The target is a DUF1488 domain-containing protein from Bradyrhizobium, and the binder is a nanobody of 120 residues.

Target sequence: MTLTSGRFISHEYDRMIVRFSMHDGAREVPCAISTSAMDYLERGPQVRPEQREAQFTRLRDRIEARAASKYRATEFEGTPPGIVLRGIDFRP

Starting nanobody: EVQLVESGGGLVKPGGSLRLSCAASGFTLSNALTAWFRQAPGKEREFVSAILFSGSTNYADSVKGRFTISRDNAKNSLYLQMNSLRAEDTAVYYCAAIELGGRRLAKTYWGQGTLVTVSS

Predicted starting complex, target first:
Amino acid sequence: MTLTSGRFISHEYDRMIVRFSMHDGAREVPCAISTSAMDYLERGPQVRPEQREAQFTRLRDRIEARAASKYRATEFEGTPPGIVLRGIDFRP
Amino acid sequence: EVQLVESGGGLVKPGGSLRLSCAASGFTLSNALTAWFRQAPGKEREFVSAILFSGSTNYADSVKGRFTISRDNAKNSLYLQMNSLRAEDTAVYYCAAIELGGRRLAKTYWGQGTLVTVSS
């Protein structure tokens, strides 16, 4: 496995994302997942903003596995470049 | 100024080989994630191969066993050895470098591309 776990960084309410990190050796790889993607992965009552870190933690293995797959395919986007996960990334 | 310049493309018969080169200037390739992408006419650009930040290599399934990525840090150059070429490998091949962190803004750099045509 090339990419290893990092940490939850923040829930950015205005951008509707959760930011987190992963690592390739000593290099930190910036990552994000949309809150709508997390809600797709975890069906249930509406998640409040203060609950987003707990939601991320429950979904961490699935989120990080998908981020690692995009990283291996060099699917970076944004400025600055990073790995961004949306609902489409988890649909069959 | 950062530049990536691809070379080595051309016309080759199925089963043949080509070696692509990508010379970098304005930054050090070993500090970046470096990759080859390709774009066939009428199709979206697709991933071919990368050397990740750790130095590990990765390949698209369609090219595994036939293509080999390498980097020469002394020449600041990235290479793609392509063997057992097939018609479906016909595309413009692009070199890319992804720099994360540091004093400069993190950025993705692209070369201009080099055309590979595999035809009977």

The site includes the target's helical residues Y71, R72 and A73, loop residues T74, F76 and P81, and strand residues D24 and R27. The starting nanobody reaches it with all three binding loops (CDR1, CDR2 and CDR3) and part of its framework. Numbering runs sequentially along each chain and follows no antibody scheme. All structures and effects described here come from computational prediction, not measurement.

## Round 1: L33I

With L33I on the binder, predicted binding falls far below that of the starting design, which remains the current lead. L33, in CDR1, rests against the target's Y71, T74 and F76, whereas the variant cannot be placed reliably. Isoleucine is just as hydrophobic but branches closer to the backbone, so shape may matter in these surroundings, although the contacts do not explain so large a loss.

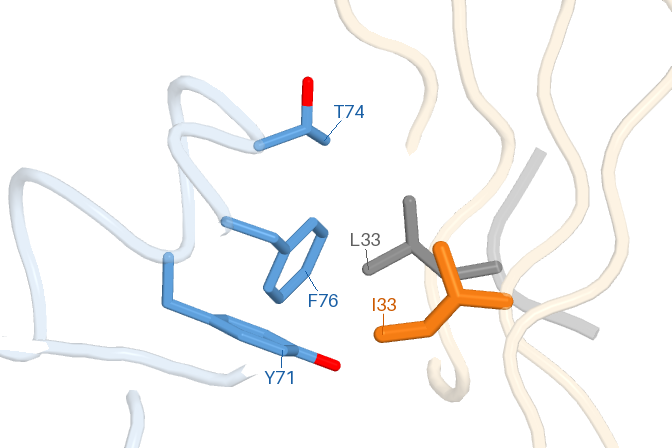
L33I beside target residues Y71, T74 and F76, with the old side chain gray, the new one orange and the target's residues blue. Here and below, any dashes link polar atoms that lie close in one sampled model; the text follows the consensus of the predictions, so the two can differ.

## Round 2: A106F

Against the current lead, A106F likely loses heavily on binding. The small CDR3 alanine only grazes the target's P80 and P81, and with phenylalanine no dependable complex emerges. There may be too little room for a ring beside this loop, and alanine stays.

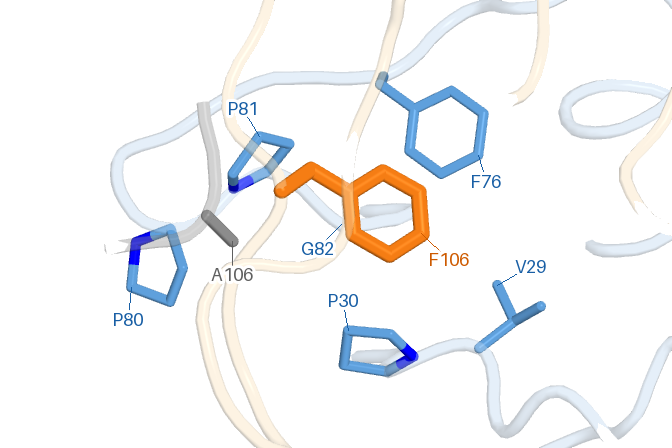
A106F laid onto the earlier design's pose, near target residues F76, P80 and P81.

## Round 3: A50G/L52E/S54K/N58F

Introducing A50G/L52E/S54K/N58F into CDR2 sharply decreases predicted affinity, and the set is dropped. In the current lead, the binder's A50 brushes target T74, L52 lies against target Y71, S54 hydrogen bonds to target D24, and N58 hydrogen bonds to the backbone of target R72. The variant has no clear binding mode. Putting charge at a hydrophobic contact and removing hydrogen-bonding side chains could both hurt, but their effects cannot be separated.

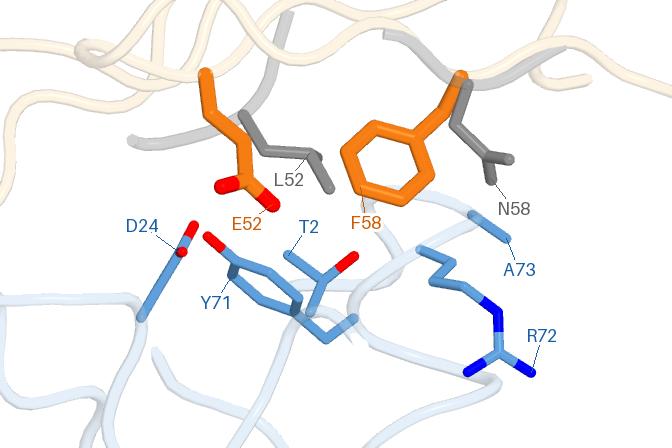
L52E and N58F laid onto the earlier design's pose, near target residues D24, Y71 and R72.

## Round 4: S30D/L33K/N58Q/A106T

The S30D/L33K/N58Q/A106T variant is expected to bind far less tightly than the current lead and is set aside. Its position on the target is uncertain. The binder's S30 has no stable contact to lose, but L33K brings charge toward the target's Y71 and F76, N58Q lengthens the side chain that meets target R72, and A106T adds bulk near target P80 and P81. The lysine is a plausible culprit, though it is not isolated here.

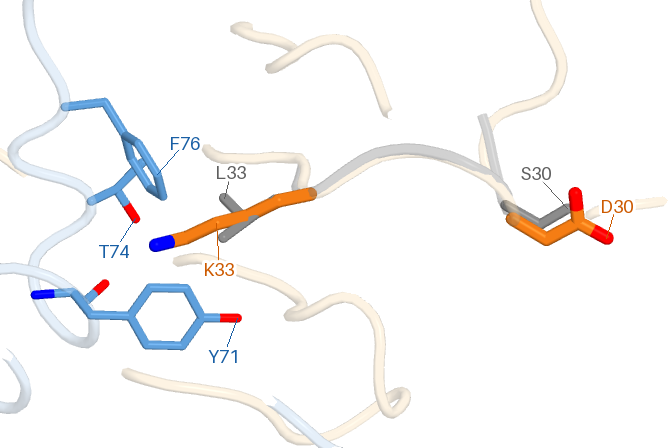
L33K and S30D laid onto the earlier design's pose, with target residues Y71, T74 and F76.

## Round 5: F53K

F53K on the binder takes predicted binding far below the current lead. This CDR2 ring lies against the target's D24, R27 and Y71, and the residue makes backbone hydrogen bonds with D24 and Y71. Lysine might seem a good partner for the aspartate, yet no convincing complex forms. A flexible, charged chain probably cannot replace the ring's broad surface, so the mutation is discarded.

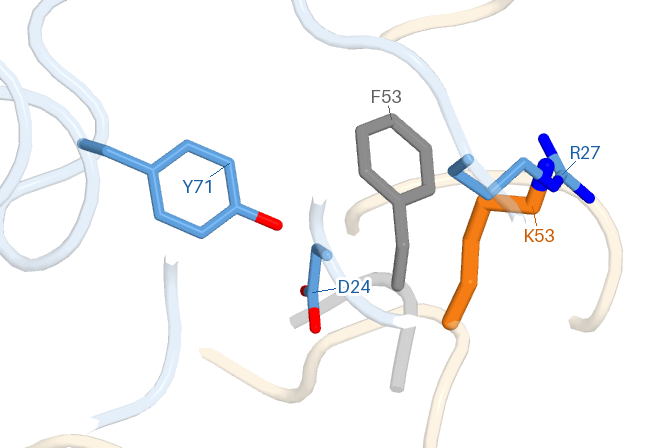
F53K laid onto the earlier design's pose, near target residues D24, R27 and Y71.

## Round 6: L33I/F53Y/G102V/A106G

Against the current lead, L33I/F53Y/G102V/A106G wins on predicted binding, and all four mutations carry forward. The binder's Y53 keeps a ring against target D24 and R27 and reaches V29, retaining the backbone hydrogen bond to Y71 but not that to D24. Binder I33 touches target Y71 and F76 but no longer T74. In CDR3, V102 grazes target E28 and G106 stays close to target P80 and P81.

Elsewhere, binder L100 gains contact with target V29, binder G101 forms a backbone-to-backbone hydrogen bond with target P81, and binder L52 loses target T2. No single mutation can take the credit. L33I, very damaging alone, is tolerated here, which shows how a substitution can depend on its context.

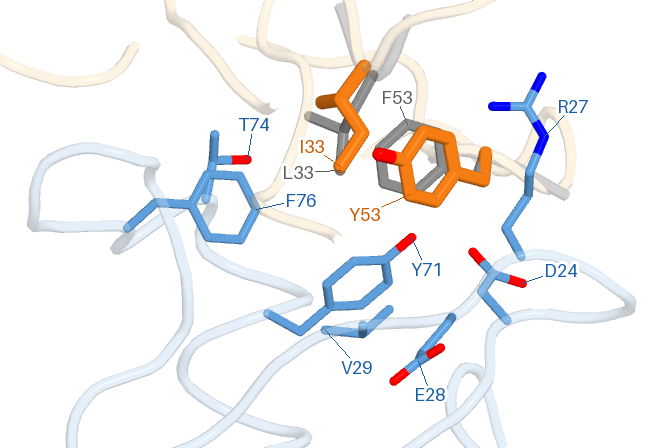
F53Y and L33I among target residues D24, R27, V29, Y71 and F76.

## Round 7: I98F

Introducing I98F into the binder increases its predicted affinity, and the variant becomes the current lead. Isoleucine at this CDR3 position contacts the target's F76 and P81, while phenylalanine contacts T74 and F76. The larger, flatter side chain probably fits this loop better, with the target's F76 as an aromatic partner.

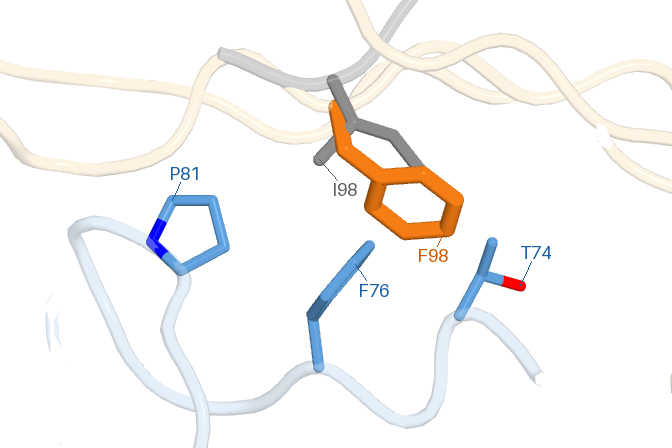
I98F beside target residues T74, F76 and P81.

## Round 8: L52I

Taken alone, L52I is predicted to make binding much weaker than in the current lead, so leucine stays. The binder's L52 leans on the target's Y71, and the variant finds no reliable placement. Because size and hydrophobicity are conserved, branching next to the backbone is the likely difficulty.

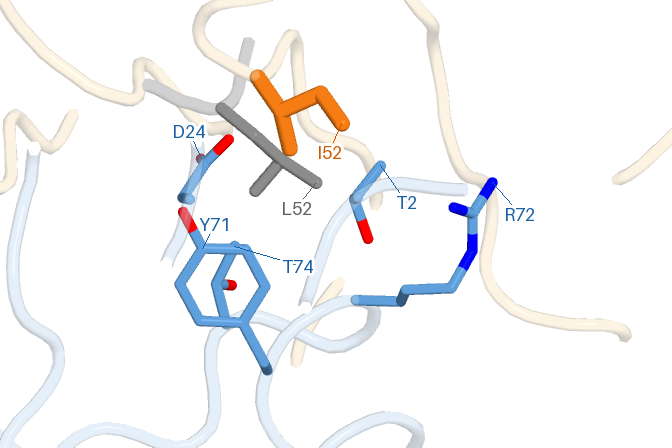
L52I near target residues D24, Y71 and R72.

## Round 9: Y53E

With Y53E on the binder, modelled binding drops steeply, and the current lead stands. Tyrosine covers the target's D24, R27 and V29, whereas glutamate yields no trustworthy complex. Any attraction to the target's R27 is presumably outweighed by loss of the ring or by repulsion from D24.

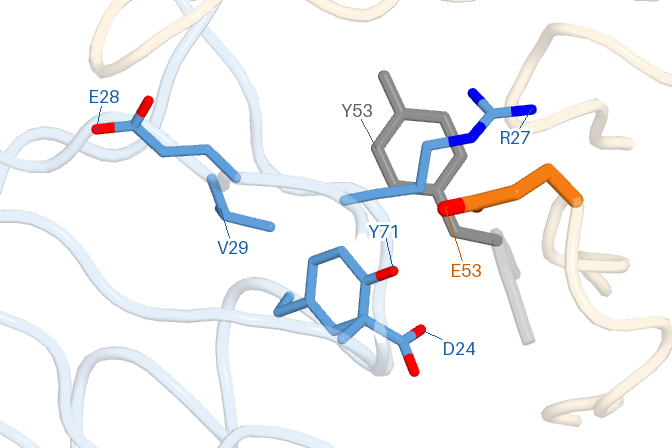
Y53E laid onto the earlier design's pose, near target residues D24, R27, V29 and Y71.

## Round 10: Y53D

Against the current lead, Y53D likely loses on binding by a wide margin and is not kept. Its contacts cannot be assigned with confidence. Aspartate carries the same charge as glutamate on a shorter chain, so it seems no better able to span the target surface from D24 to V29.

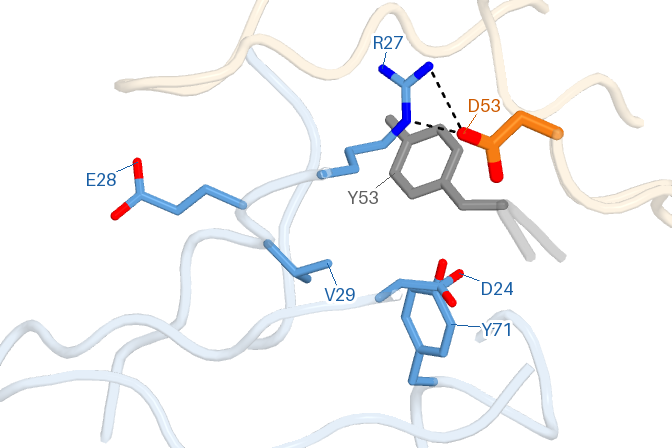
Y53D near target residues D24, R27, V29 and Y71.

## Round 11: S30G/Y53M/G101Y/T108I

Introducing S30G/Y53M/G101Y/T108I greatly decreases computed affinity, leaving the current lead in place. The binder's S30 and T108 only skim target R27 and P81, respectively, while Y53 supplies its ring and G101 hydrogen bonds to the backbone of target P81. The variant has no well-defined orientation. Losing the ring or crowding CDR3 could be responsible, but the combination hides the cause.

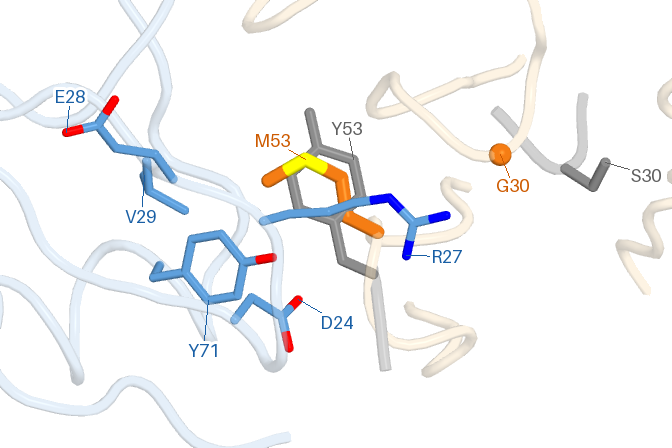
Y53M and S30G near target residues D24, R27, V29 and Y71.

## Round 12: G101S

The G101S variant is expected to bind more tightly than the current lead, and replaces it. Serine gives up glycine's backbone hydrogen bond to target P81 and makes only light contact with target P30. Its neighbour V102, however, gains a backbone hydrogen bond to target R19 and settles against P30.

There are apparent costs: binder S54 loses a hydrogen bond to target D24, binder F98 loses target T74, and binder R104 approaches the like charge of target R19. The net gain may come from a repositioned CDR3, since serine permits fewer backbone conformations than glycine.

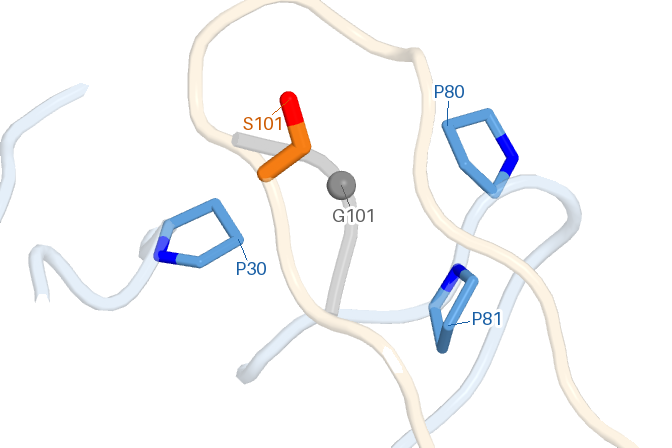
G101S with target residues P30, P80 and P81.

## Round 13: L52I/Y53K/F98I/R104V

L52I/Y53K/F98I/R104V on the binder sends predicted binding sharply down, and the current lead is retained. No credible complex remains. L52I and lysine at position 53 have each been harmful alone, and F98I reverses an earlier gain beside target F76. R104V also removes a CDR3 arginine that forms a salt bridge with target E12 and touches P80, albeit near the target's positive R15 and R19. Its own effect is unknown.

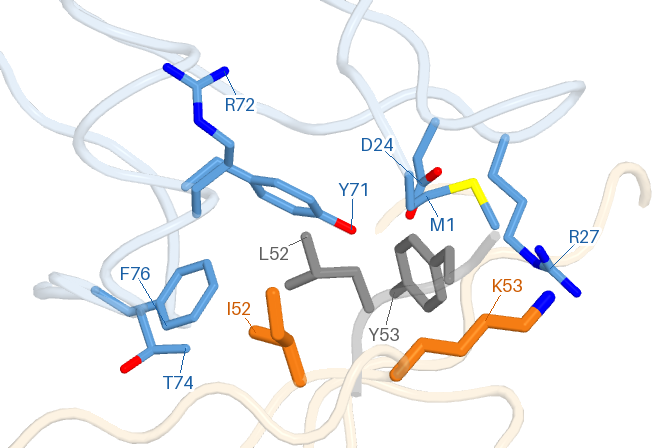
L52I and Y53K near target residues D24, R27, Y71 and R72.

## Round 14: Y53D

Against the current lead, which now carries S101, Y53D again likely loses heavily on binding. Tyrosine here rests on target D24 and R27, with a backbone hydrogen bond to Y71, while aspartate leaves the binding mode unresolved. The change in CDR3 apparently does not relax the preference in CDR2, and tyrosine stays.

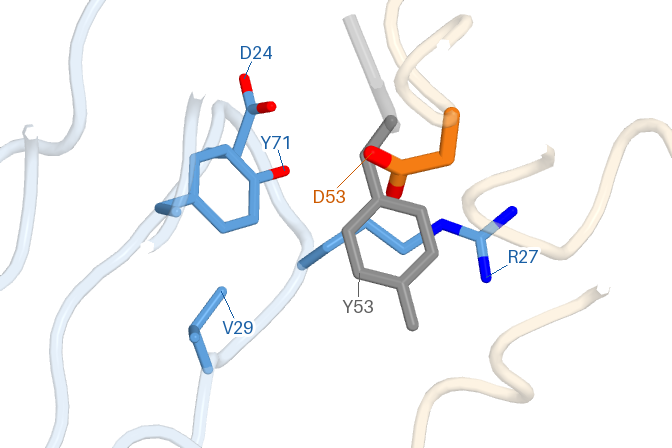
Y53D laid onto the earlier design's pose, near target residues D24, R27, V29 and Y71.

## Round 15: L100Y

Introducing L100Y into the binder strongly decreases predicted affinity, so it is rejected. This CDR3 leucine nestles among the target's nonpolar V29, P30, F76 and P81. The tyrosine variant cannot be positioned reliably, perhaps because a rigid ring with a polar tip is too long for that space.

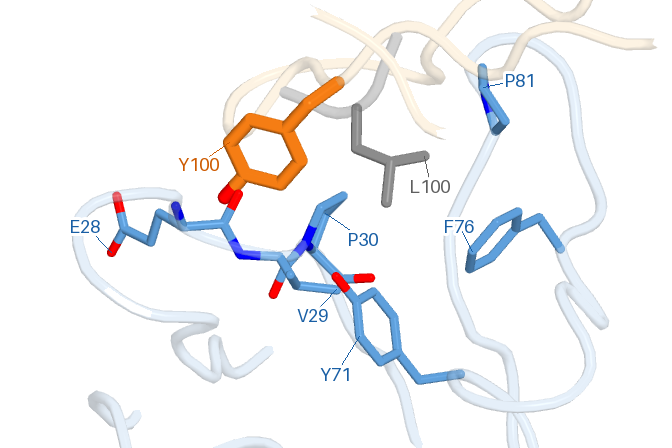
L100Y laid onto the earlier design's pose, among target residues V29, P30, F76 and P81.

## Round 16: Y53F/N58D/F98I/L100K

The Y53F/N58D/F98I/L100K variant is predicted to bind much less tightly than the current lead and is dropped. It has no dependable placement. Binder positions 53 and 98 revert to their starting residues, N58D alters the group that bonds to the backbone of target R72, and L100K puts a charge among the target's V29, P30, F76 and P81. Burying lysine could be especially costly, although this round cannot single it out.

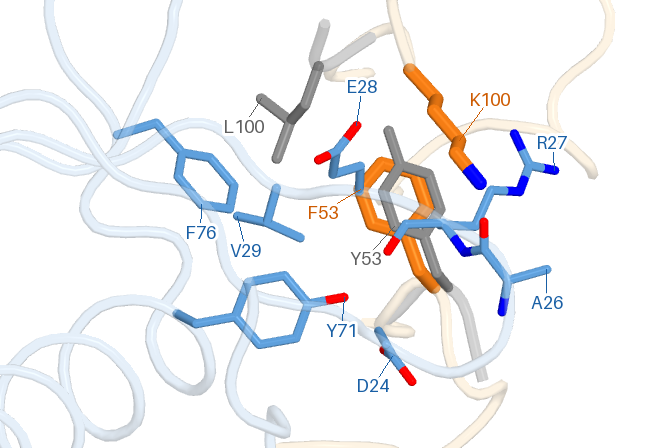
L100K and Y53F laid onto the earlier design's pose, near target residues D24, R27, V29, Y71 and F76.

## Round 17: S101R

With S101R on the binder, predicted binding is down against the current lead, and serine stays. In place of a light touch on target P30, arginine brings its positive charge near target R27. Binder L100 loses target V29, and binder V102 loses its backbone hydrogen bond to target R19. Binder R103 gains a salt bridge with target E28 but nears target R7, while binder R104 moves away from target R19. New repulsion and lost CDR3 contacts appear to outweigh the compensations.

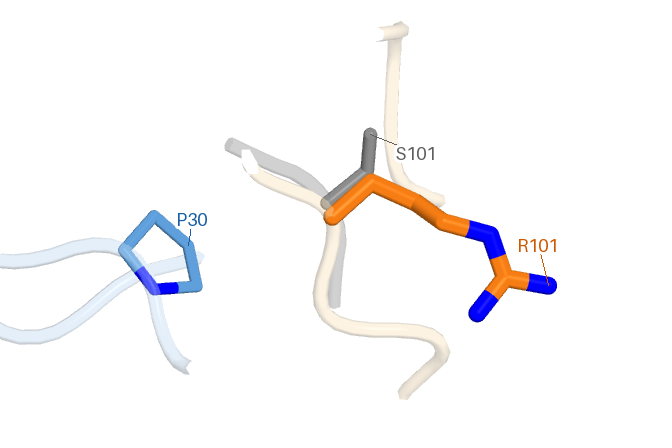
S101R beside target residue P30.

## The resulting design

The best design is the lead from round 12, which carries L33I/F53Y/I98F/G101S/G102V/A106G. It is predicted to bind far better than the starting nanobody, and its interface is modelled with confidence.

Final nanobody: EVQLVESGGGLVKPGGSLRLSCAASGFTLSNAITAWFRQAPGKEREFVSAILYSGSTNYADSVKGRFTISRDNAKNSLYLQMNSLRAEDTAVYYCAAFELSVRRLGKTYWGQGTLVTVSS

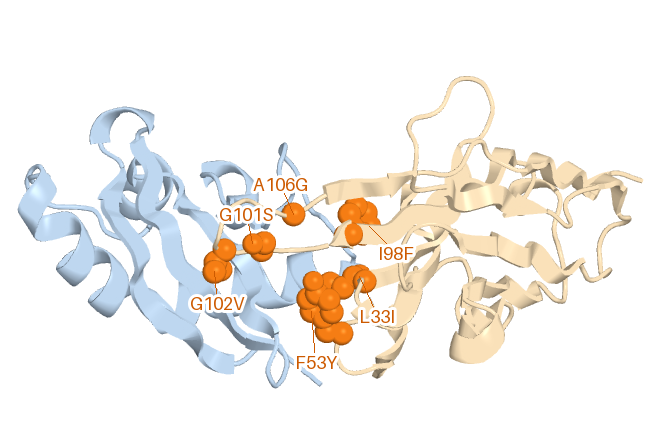
The whole final complex, with the target pale blue, the binder pale orange and the side chains that differ from the start as orange spheres.

The predictions favor a binder that covers the target's Y71, F76 and nearby nonpolar residues with closely fitting hydrophobic side chains: leucine at 52 and 100, phenylalanine at 98, and leucine or, in a suitable context, isoleucine at 33. Binder position 53 calls for an aromatic ring against target D24 and R27. Around this core, the binder's N31, S54, N58 and V102 hydrogen bond to target R27, D24, R72 and R19, respectively, and binder R104 pairs with target E12, although none of these positions is tested alone. Small residues suit binder positions 101 and 106, with serine preferred at 101.

The changes to avoid, according to the predictions, are a charge of either sign at 53, isoleucine at 52, tyrosine at 100, arginine at 101 and a bulky ring at 106. Charges at 33, 52 and 100 also look unfavorable, though that evidence comes only from combined mutations.